# A nanobody against a BapA prefix-like domain

A histidine on a β-strand of the target lies where two loops of this nanobody meet, offering a ring to pack against and a partner for hydrogen bonding. The target is the BapA prefix-like domain-containing protein of Acinetobacter indicus.

Target sequence: MPNIAVTSKETQQLLLSADTNTVTLSENSVVKIDTAIEDVASITREGNAAIVNLKNGEKIVIESYFDDPLDSHHIVFDNGEQLYWAEFANAAGEILPTIKYHFIETIRVC

Starting nanobody: QVQLVESGGGLVQVGGSLRLSCVVSGSISAKSSMGWYRQAPGKRREMVADISYYGNTYYAGSVKGRFTISRDNAKKTSYLQMNNVKPEDTGVYYCRLLSLVAYWGQGTQVTVSS

Computed backbone of the complex, before any changes:
């Protein structure tokens, strides 16, 4: 299981850091998954949960991801050197055919 | 690095109109929502309007039908059109960008006079 870190967008406080396969979001959050984007098979939606399917068969469940408003949360992948924001759904919360990965500057506090 | 600059505030007569603008400078790492909040003296800051990167809008009940939020993603700008303003709309209006973190502007004063 990769490490998952959930950070509040409002306070920048770490809400959770654990090796786990399930998290539930309660506030505007960045979900950072310590996994290279090459290891991600797909991201799917079940109800309001986002499901990150890894190529090794592991699944990460992010509950409440698609609760309104739909732009409240972001999923970021960390390969140890660079961070990528994953754009995987459209304005209606429907899953895109392919994940668009966007390089971002490191958001870690030094 | 990321800065939000509000403009367009000032004095407006009851029933009048005012347009607020918020320009984002610096790099935005992810597609992000923008919003407007306000604070009257002695009151808590409250949400007025929010707009997603894709254009979905959300409004406080007290401003529905009178205020309109919009955005221009190419200019990294949000707008709050305030129509039919009331005395209770008086306050400091703050722009917010909800990216990977929340960014706030310094605020612009709106004063509704009778």
């Amino acid at each position: 299981m990769p490490n998952i870190a959930v950070t509040s967008k409002e306070t920048q406080q770490l809400l959770l850091s654990a090796d786990t396969n399930t998290v539930t979001l309660s506030e505007n959050s960045v979900v950072k998954i310590d996994t290279a984007i090459e290891d991600v098979a797909s991201i799917t939606r079940e109800g309001n949960a986002a499901i990150v399917n890894l190529k090794n068969g592991e699944k990460i469940v992010i509950e409440s991801y698609f609760d309104d408003p739909l732009d409240s949360h972001h999923i970021v992948f960390d390969n140890g050197e660079q961070l990528y924001w994953a754009e995987f759904a459209n304005a209606a919360g429907e899953i895109l055919p392919t994940i668009k990965y966007h390089f971002i500057e490191t958001i870690r506090v030094c | 690095q990321v800065q939000l600059v509000e403009s367009g505030g000032g004095l407006v007569q009851v029933g009048g109109s005012l347009r607020l603008s918020c320009v984002v400078s610096g790099s935005i790492s992810a597609k992000s929502s923008m919003g407007w909040y306000r604070q009257a003296p002695g009151k808590r800051r409250e949400m007025v309007a929010d707009i997603s990167y894709y254009g979905n809008t959300y409004y406080a009940g007290s401003v529905k039908g009178r205020f309109t939020i919009s955005r221009d993603n190419a200019k990294k700008t949000s707008y709050l059109q305030m129509n039919n303003v009331k005395p209770e709309d008086t306050g400091v209006y703050y722009c917010r960008l909800l990216s990977l973190v929340a960014y706030w502007g310094q605020g612009t004063q709106v004063t509704v006079s009778s």

None of these binders has been made or assayed; structures and binding effects alike are predictions. Numbering is sequential along each chain and follows no antibody scheme. Each candidate is made by editing the template, the best nanobody so far.

## S to L at position 29

Leucine replaces S29 of CDR1, which rests against target I104. Predicted affinity decreases. The candidate has no reliable pose, so contacts cannot explain why a nonpolar side chain fails to help in this template.

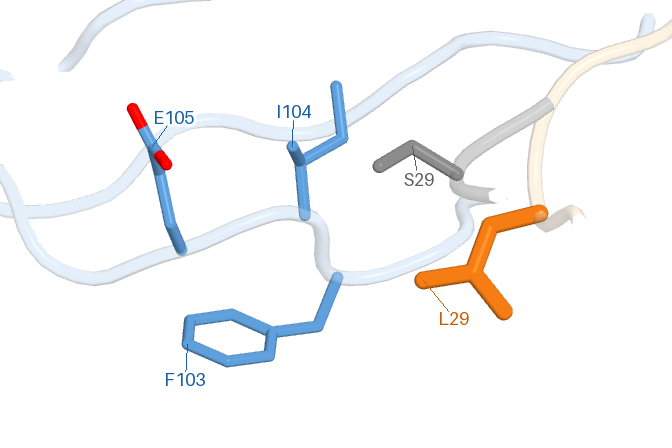
S to L at position 29, with the old side chain gray, the new one orange and target F103, I104 and E105 blue. Here and below, any dashes link polar atoms that lie close in one sampled model; the description keeps to bonds found in a majority of the models.

## K to N at position 31, Y to F at position 54, S to Q at position 99

In CDR1, K31 forms a salt bridge with target E87, leans on W85 and makes a backbone hydrogen bond to H74. Y54 in CDR2 hydrogen-bonds to target E87 and touches A91, while S99 in CDR3 has a backbone hydrogen bond to target K9. Computed binding goes down, and the pose is uncertain. Removing both the charge and the hydroxyl that engage E87 may contribute.

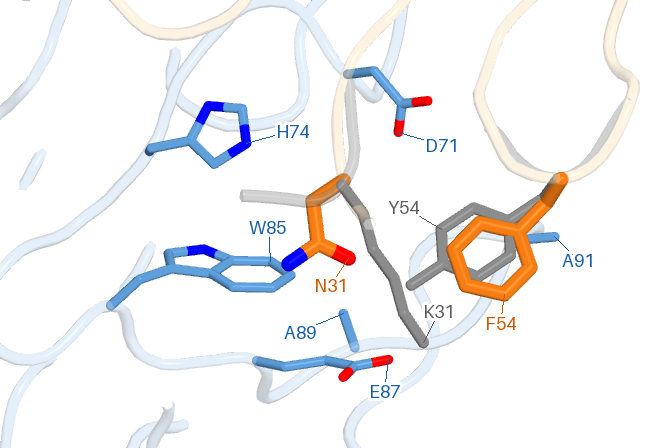
Y to F at position 54 and K to N at position 31, overlaid on the template's pose near target H74, W85 and E87.

## N to Y at position 56, S to Y at position 99, L to K at position 100

N56 in CDR2 grazes target L70 and A91. In CDR3, S99 bonds to target K9, and L100 nestles among target V30, H74 and I104. This candidate is predicted to bind more weakly and cannot be placed reliably. Lysine may be costly to bury in a largely nonpolar patch, though either tyrosine could also matter.

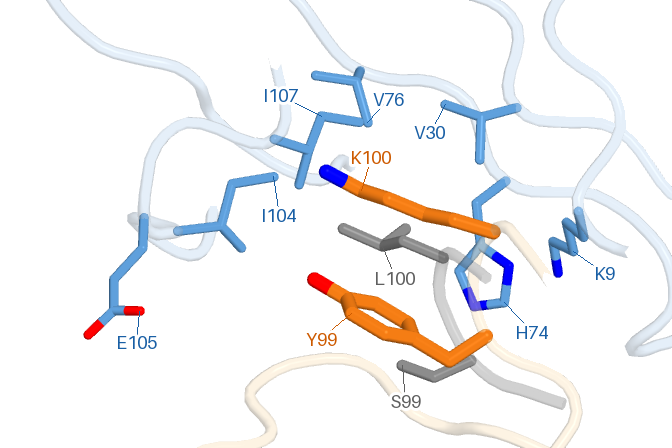
L to K at position 100 and S to Y at position 99, overlaid on the template's pose near target K9, V30 and H74.

## Y to V at position 54

Valine replaces the CDR2 tyrosine that reaches target E87 and A91. The result is a predicted loss, with no dependable pose. A short, branched side chain probably cannot cover the surface that the ring spans.

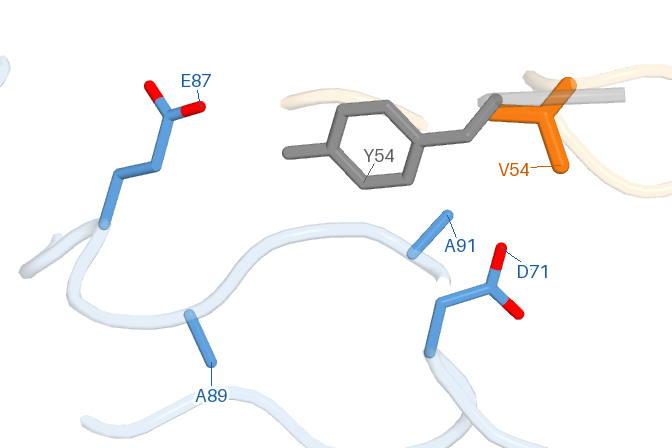
Y to V at position 54, near target D71, E87 and A91.

## Y to W at position 54, L to I at position 98, A to V at position 102

Binder Y54 meets target E87 and A91. In CDR3, L98 lies against target K9 and N28, while A102 touches target E10 and pairs backbone to backbone with K9. Predicted affinity falls, and the binding geometry is unresolved. The larger ring may fit poorly, or two β-branched residues, which fork close to the main chain, may constrain CDR3.

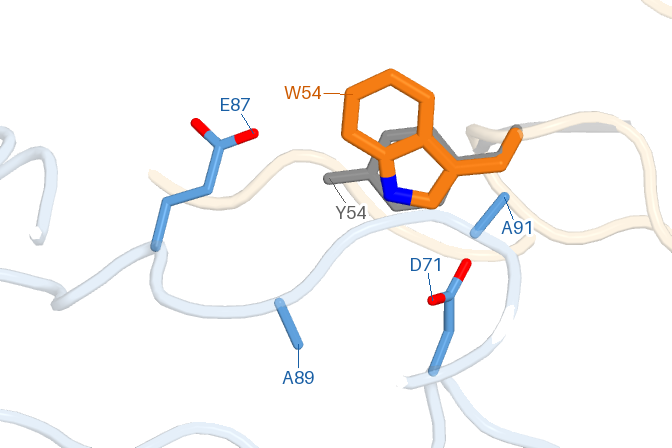
Y to W at position 54, overlaid on the template's pose near target E87 and A91.

## A to V at position 30, S to D at position 33

In CDR1, A30 sits against target H74 and W85, and S33 brushes target D71. Computed binding goes down, without a trustworthy pose. Repulsion between the new aspartate and D71 is plausible, but the two edits are not separated.

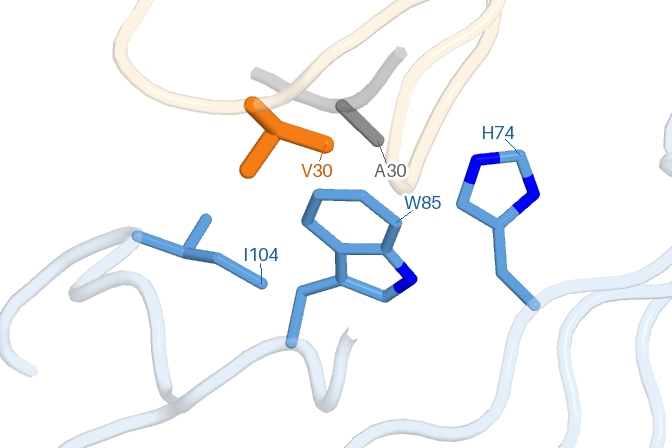
A to V at position 30, near target H74, W85 and I104.

## K to E at position 31, S to Y at position 52

Binder K31 pairs with target E87 and contacts H74 and W85; S52 in CDR2 lightly touches target D71. The candidate is predicted to bind more weakly, and its placement is unclear. Glutamate may repel E87, and tyrosine may crowd the target loop around D71.

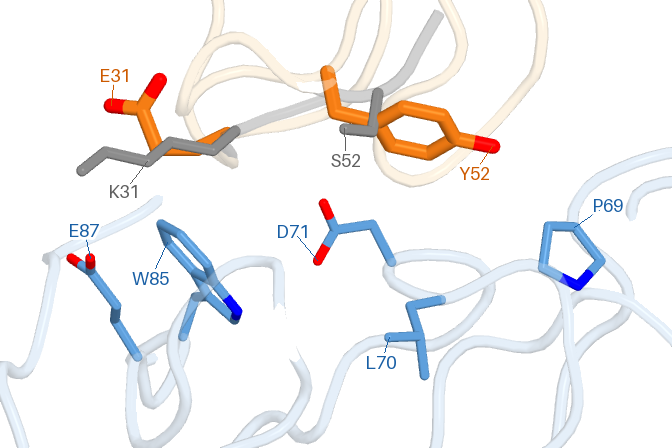
K to E at position 31 and S to Y at position 52, near target D71, W85 and E87.

## A to V at position 30, K to P at position 31, V to I at position 101

Binder A30 and K31 share target H74 and W85, with the lysine also bridging to E87. V101 in CDR3 rests on target Q12. Predicted affinity rises sharply, and all three edits enter the template.

Binder V30 and I101 keep their predecessors' partners. P31 retains the H74 backbone bond and W85 contact but gives up the salt bridge. Elsewhere, binder S33 gains a backbone hydrogen bond to target D71, and binder Y54 now reaches target L70. Proline may hold CDR1 in a suitable shape while valine and isoleucine bury more surface, although no single edit can be credited.

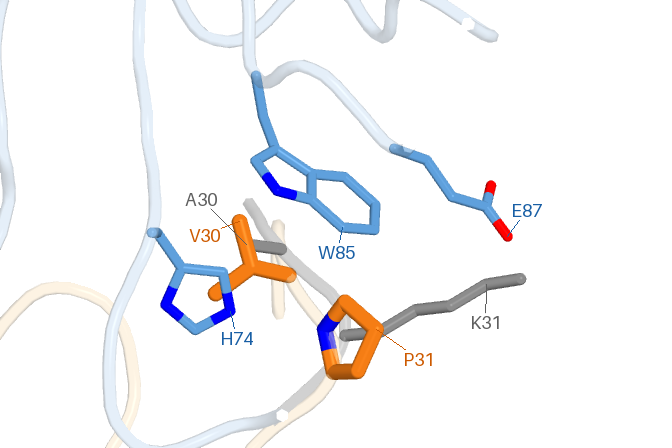
K to P at position 31 and A to V at position 30, near target H74, W85 and E87.

## Y to D at position 58, A to L at position 102

Y58 in CDR2 lies against target P69, and binder A102 bonds to the backbone of target K9 while touching E10. Predicted affinity increases, so both edits are carried forward.

Binder D58 has no persistent partner, L102 preserves both of alanine's interactions, and Y53 now also leans on target D71. Leucine may cover more of the nonpolar stem of E10, but the contacts do not show which edit helps.

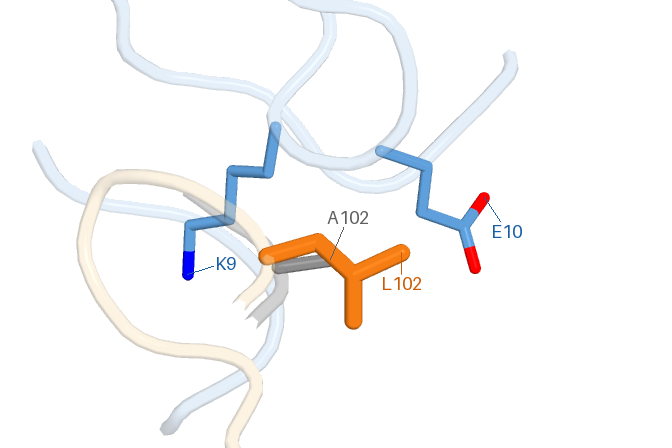
A to L at position 102, near target K9 and E10.

## S to G at position 52, Y to F at position 103

Binder S52 skims target D71, and Y103 in CDR3 has no lasting target contact. Computed binding is essentially unchanged, and the template stays. Glycine still only skims D71 and phenylalanine finds no steady partner, suggesting that neither lost hydroxyl contributes much.

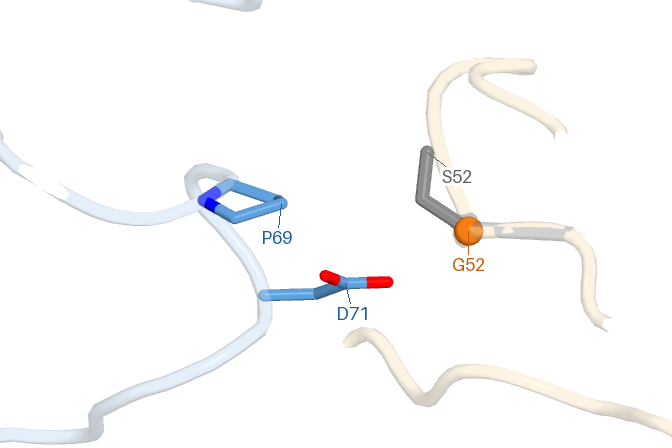
S to G at position 52, near target P69 and D71.

## L to E at position 100

Glutamate replaces the CDR3 leucine lodged among target V30, H74 and I104. The predicted loss is large, and no reliable pose emerges. A carboxylate would probably have to shed water here with little compensation. The earlier loss with lysine, though mixed with other edits, fits a patch that disfavors either charge.

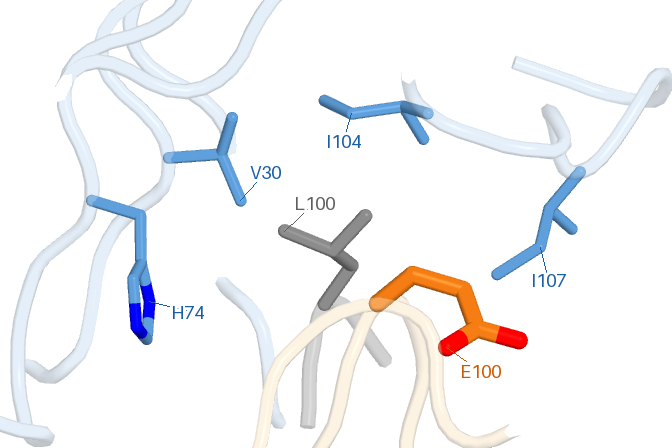
L to E at position 100, overlaid on the template's pose near target V30, H74 and I104.

## S to I at position 29, P to L at position 31, S to Y at position 99

Binder S29 now only grazes target W85, I104 and E105. Binder P31 engages target H74 and W85, and binder S99 bonds to target K9. Predicted affinity falls steeply, leaving the pose uncertain. Losing proline's rigidity may matter, as may bulk at position 99, since every candidate that enlarges this serine fares worse.

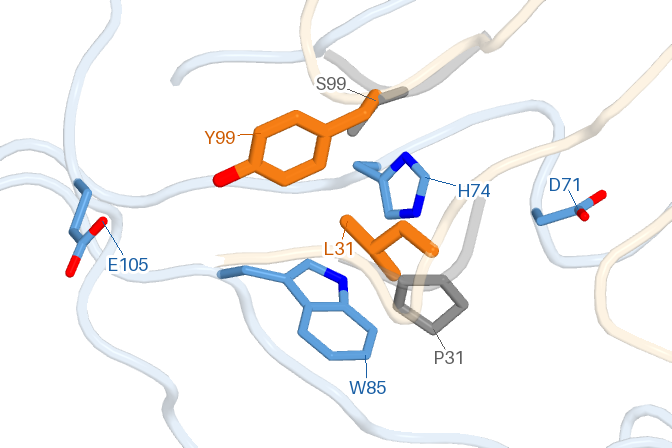
P to L at position 31 and S to Y at position 99, overlaid on the template's pose near target H74, W85 and E105.

## S to L at position 27, Y to F at position 53, L to P at position 98

S27 in CDR1 brushes target E105. Y53 in CDR2 holds target D71 by packing and a backbone hydrogen bond, and binder L98 lies against target K9 and N28. The candidate is predicted to bind far more weakly and has no convincing pose. Proline may distort CDR3 beside its bonds to K9, though the other edits cannot be excluded.

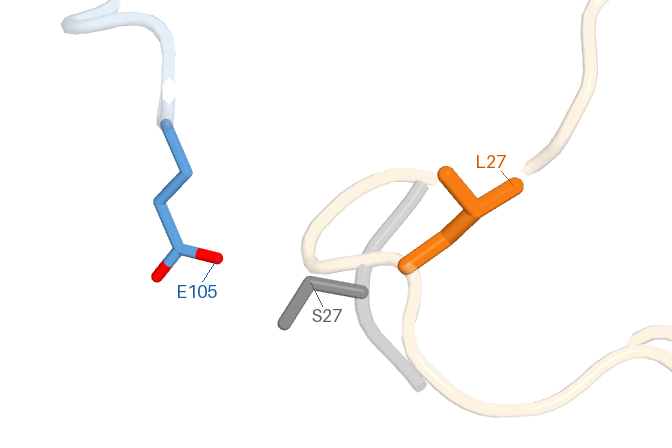
S to L at position 27, overlaid on the template's pose near target E105.

## Y to F at position 54, L to M at position 98

Binder Y54 rests on target L70 and A91, and binder L98 on target K9 and N28. Computed binding goes down. Phenylalanine keeps both partners and adds D71, while methionine trades N28 for E10. The missing hydroxyl or methionine's flexibility could be responsible; touching more residues need not mean a better fit.

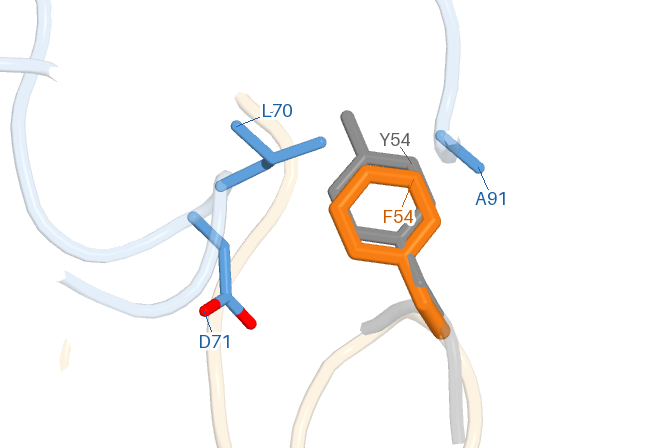
Y to F at position 54, near target L70, D71 and A91.

## S to V at position 33, L to I at position 102

Binder S33 makes a backbone hydrogen bond to target D71, and binder L102 makes one to target K9 while touching E10. Predicted affinity decreases greatly.

The new residues touch the same partners, but both hydrogen bonds vanish, as does the packing of binder Y53 against D71. β-branching may shift the main chain out of bonding alignment, a cost that nonpolar contact apparently does not repay.

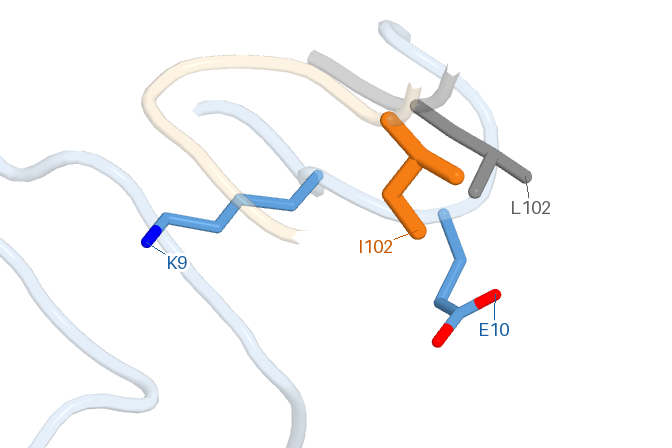
L to I at position 102, near target K9 and E10.

## P to Y at position 31, L to P at position 102

Binder P31 contacts target H74 and W85, while binder L102 pairs with the backbone of target K9 and touches E10. A large predicted loss follows, with no settled pose. Proline at 102 has no amide hydrogen to donate, which could break the pairing, and tyrosine may loosen or crowd CDR1.

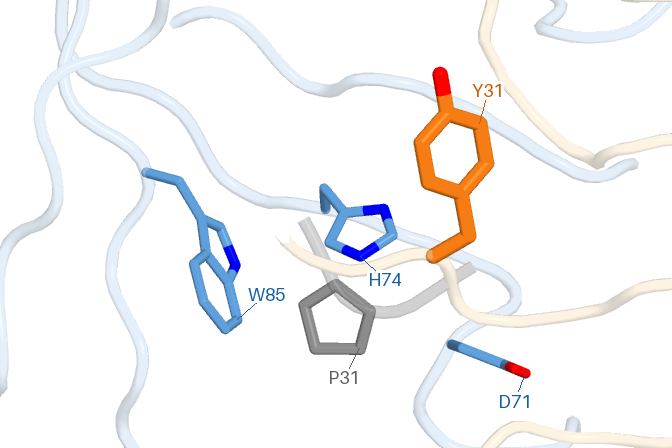
P to Y at position 31, overlaid on the template's pose near target D71, H74 and W85.

## I to D at position 101

Aspartate replaces the CDR3 isoleucine that lies against target Q12. Computed binding goes down sharply, and the candidate cannot be positioned with confidence. Valine and isoleucine both make this contact, so the position probably needs nonpolar surface that a short, charged side chain cannot supply.

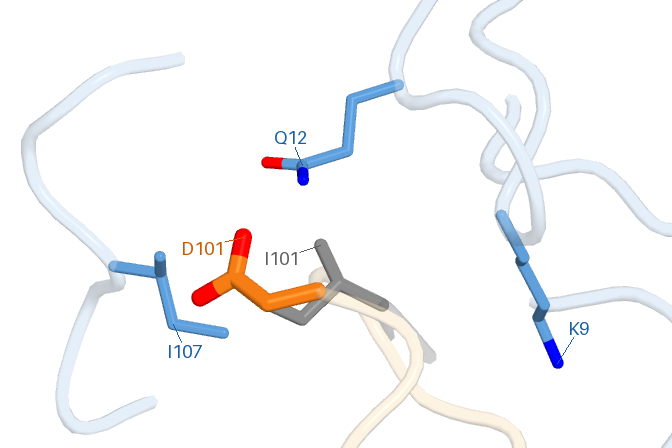
I to D at position 101, overlaid on the template's pose near target K9, Q12 and I107.

## S to G at position 52, Y to H at position 54

Binder S52 lightly touches target D71, and binder Y54 spans target L70 and A91. Predicted affinity falls a long way, and the pose is unresolved. Glycine at 52 is tolerated in an earlier candidate, so histidine is the likelier cause: its smaller, more polar ring may cover these nonpolar residues poorly.

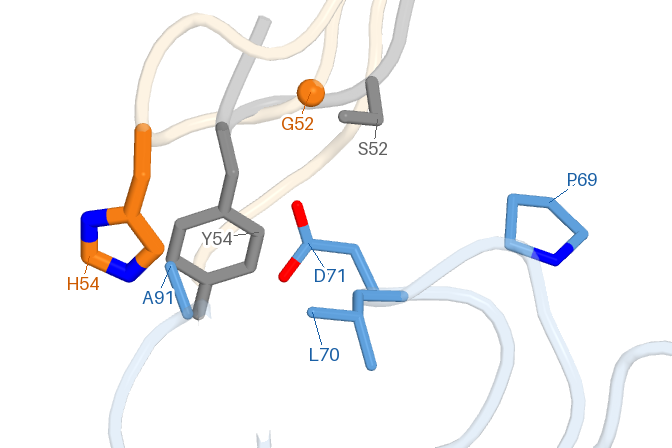
Y to H at position 54 and S to G at position 52, near target L70, D71 and A91.

## S to L at position 29

Leucine replaces the CDR1 serine that grazes target W85, I104 and E105. The candidate is predicted to bind more tightly, and the edit is kept.

Binder L29 only brushes W85 and I104, and binder L100 loses its packing against I104, so the contacts do not explain the gain. The same edit gives a predicted loss in the starting nanobody. Its value depends on context, perhaps on how the neighboring valine and proline shape CDR1.

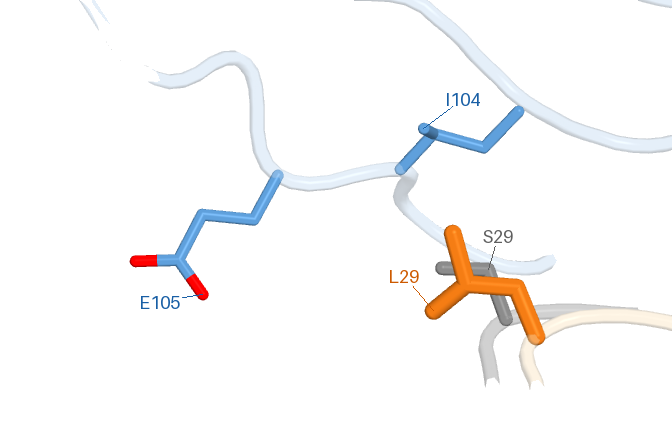
S to L at position 29, near target I104 and E105.

## The resulting design and what the target favors

The last candidate is the best overall, with a confidently modelled interface and far higher predicted affinity than the start. It carries the new residues L29, V30, P31, D58, I101 and L102.

Final nanobody: QVQLVESGGGLVQVGGSLRLSCVVSGSILVPSSMGWYRQAPGKRREMVADISYYGNTDYAGSVKGRFTISRDNAKKTSYLQMNNVKPEDTGVYYCRLLSLILYWGQGTQVTVSS

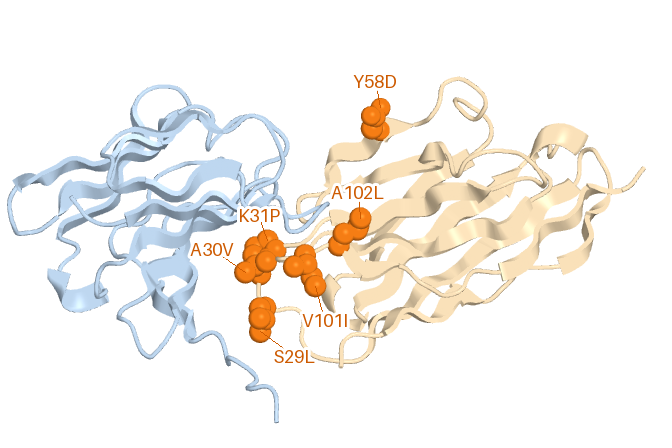
The final complex, with the target pale blue, the binder pale orange and side chains that differ from the start as orange spheres.

The predictions favor nonpolar packing supported by backbone hydrogen bonds. In CDR1, that means valine at 30 and proline at 31 against target H74 and W85, with leucine at 29 favored in the edited background. The starting salt bridge to target E87 is dispensable in this combination. Binder S33 and Y53 bond to target D71, and tyrosine remains the preferred residue at 54, over target L70 and A91.

In CDR3, the favored side chains are leucine at 98 against target K9, E10 and N28, leucine at 100 against target V30 and H74, and isoleucine at 101 against target Q12. Binder S99 and L102 hold target K9 through backbone hydrogen bonds, and binder R96, never edited, keeps a salt bridge to target E10.

The predictions argue most clearly against acidic residues at 100 and 101 and against valine at 54, each tried alone. More tentatively, from combined edits, they disfavor bulk at 99, β-branching at 33 or 102, proline at 98 or 102, and replacing the proline at 31.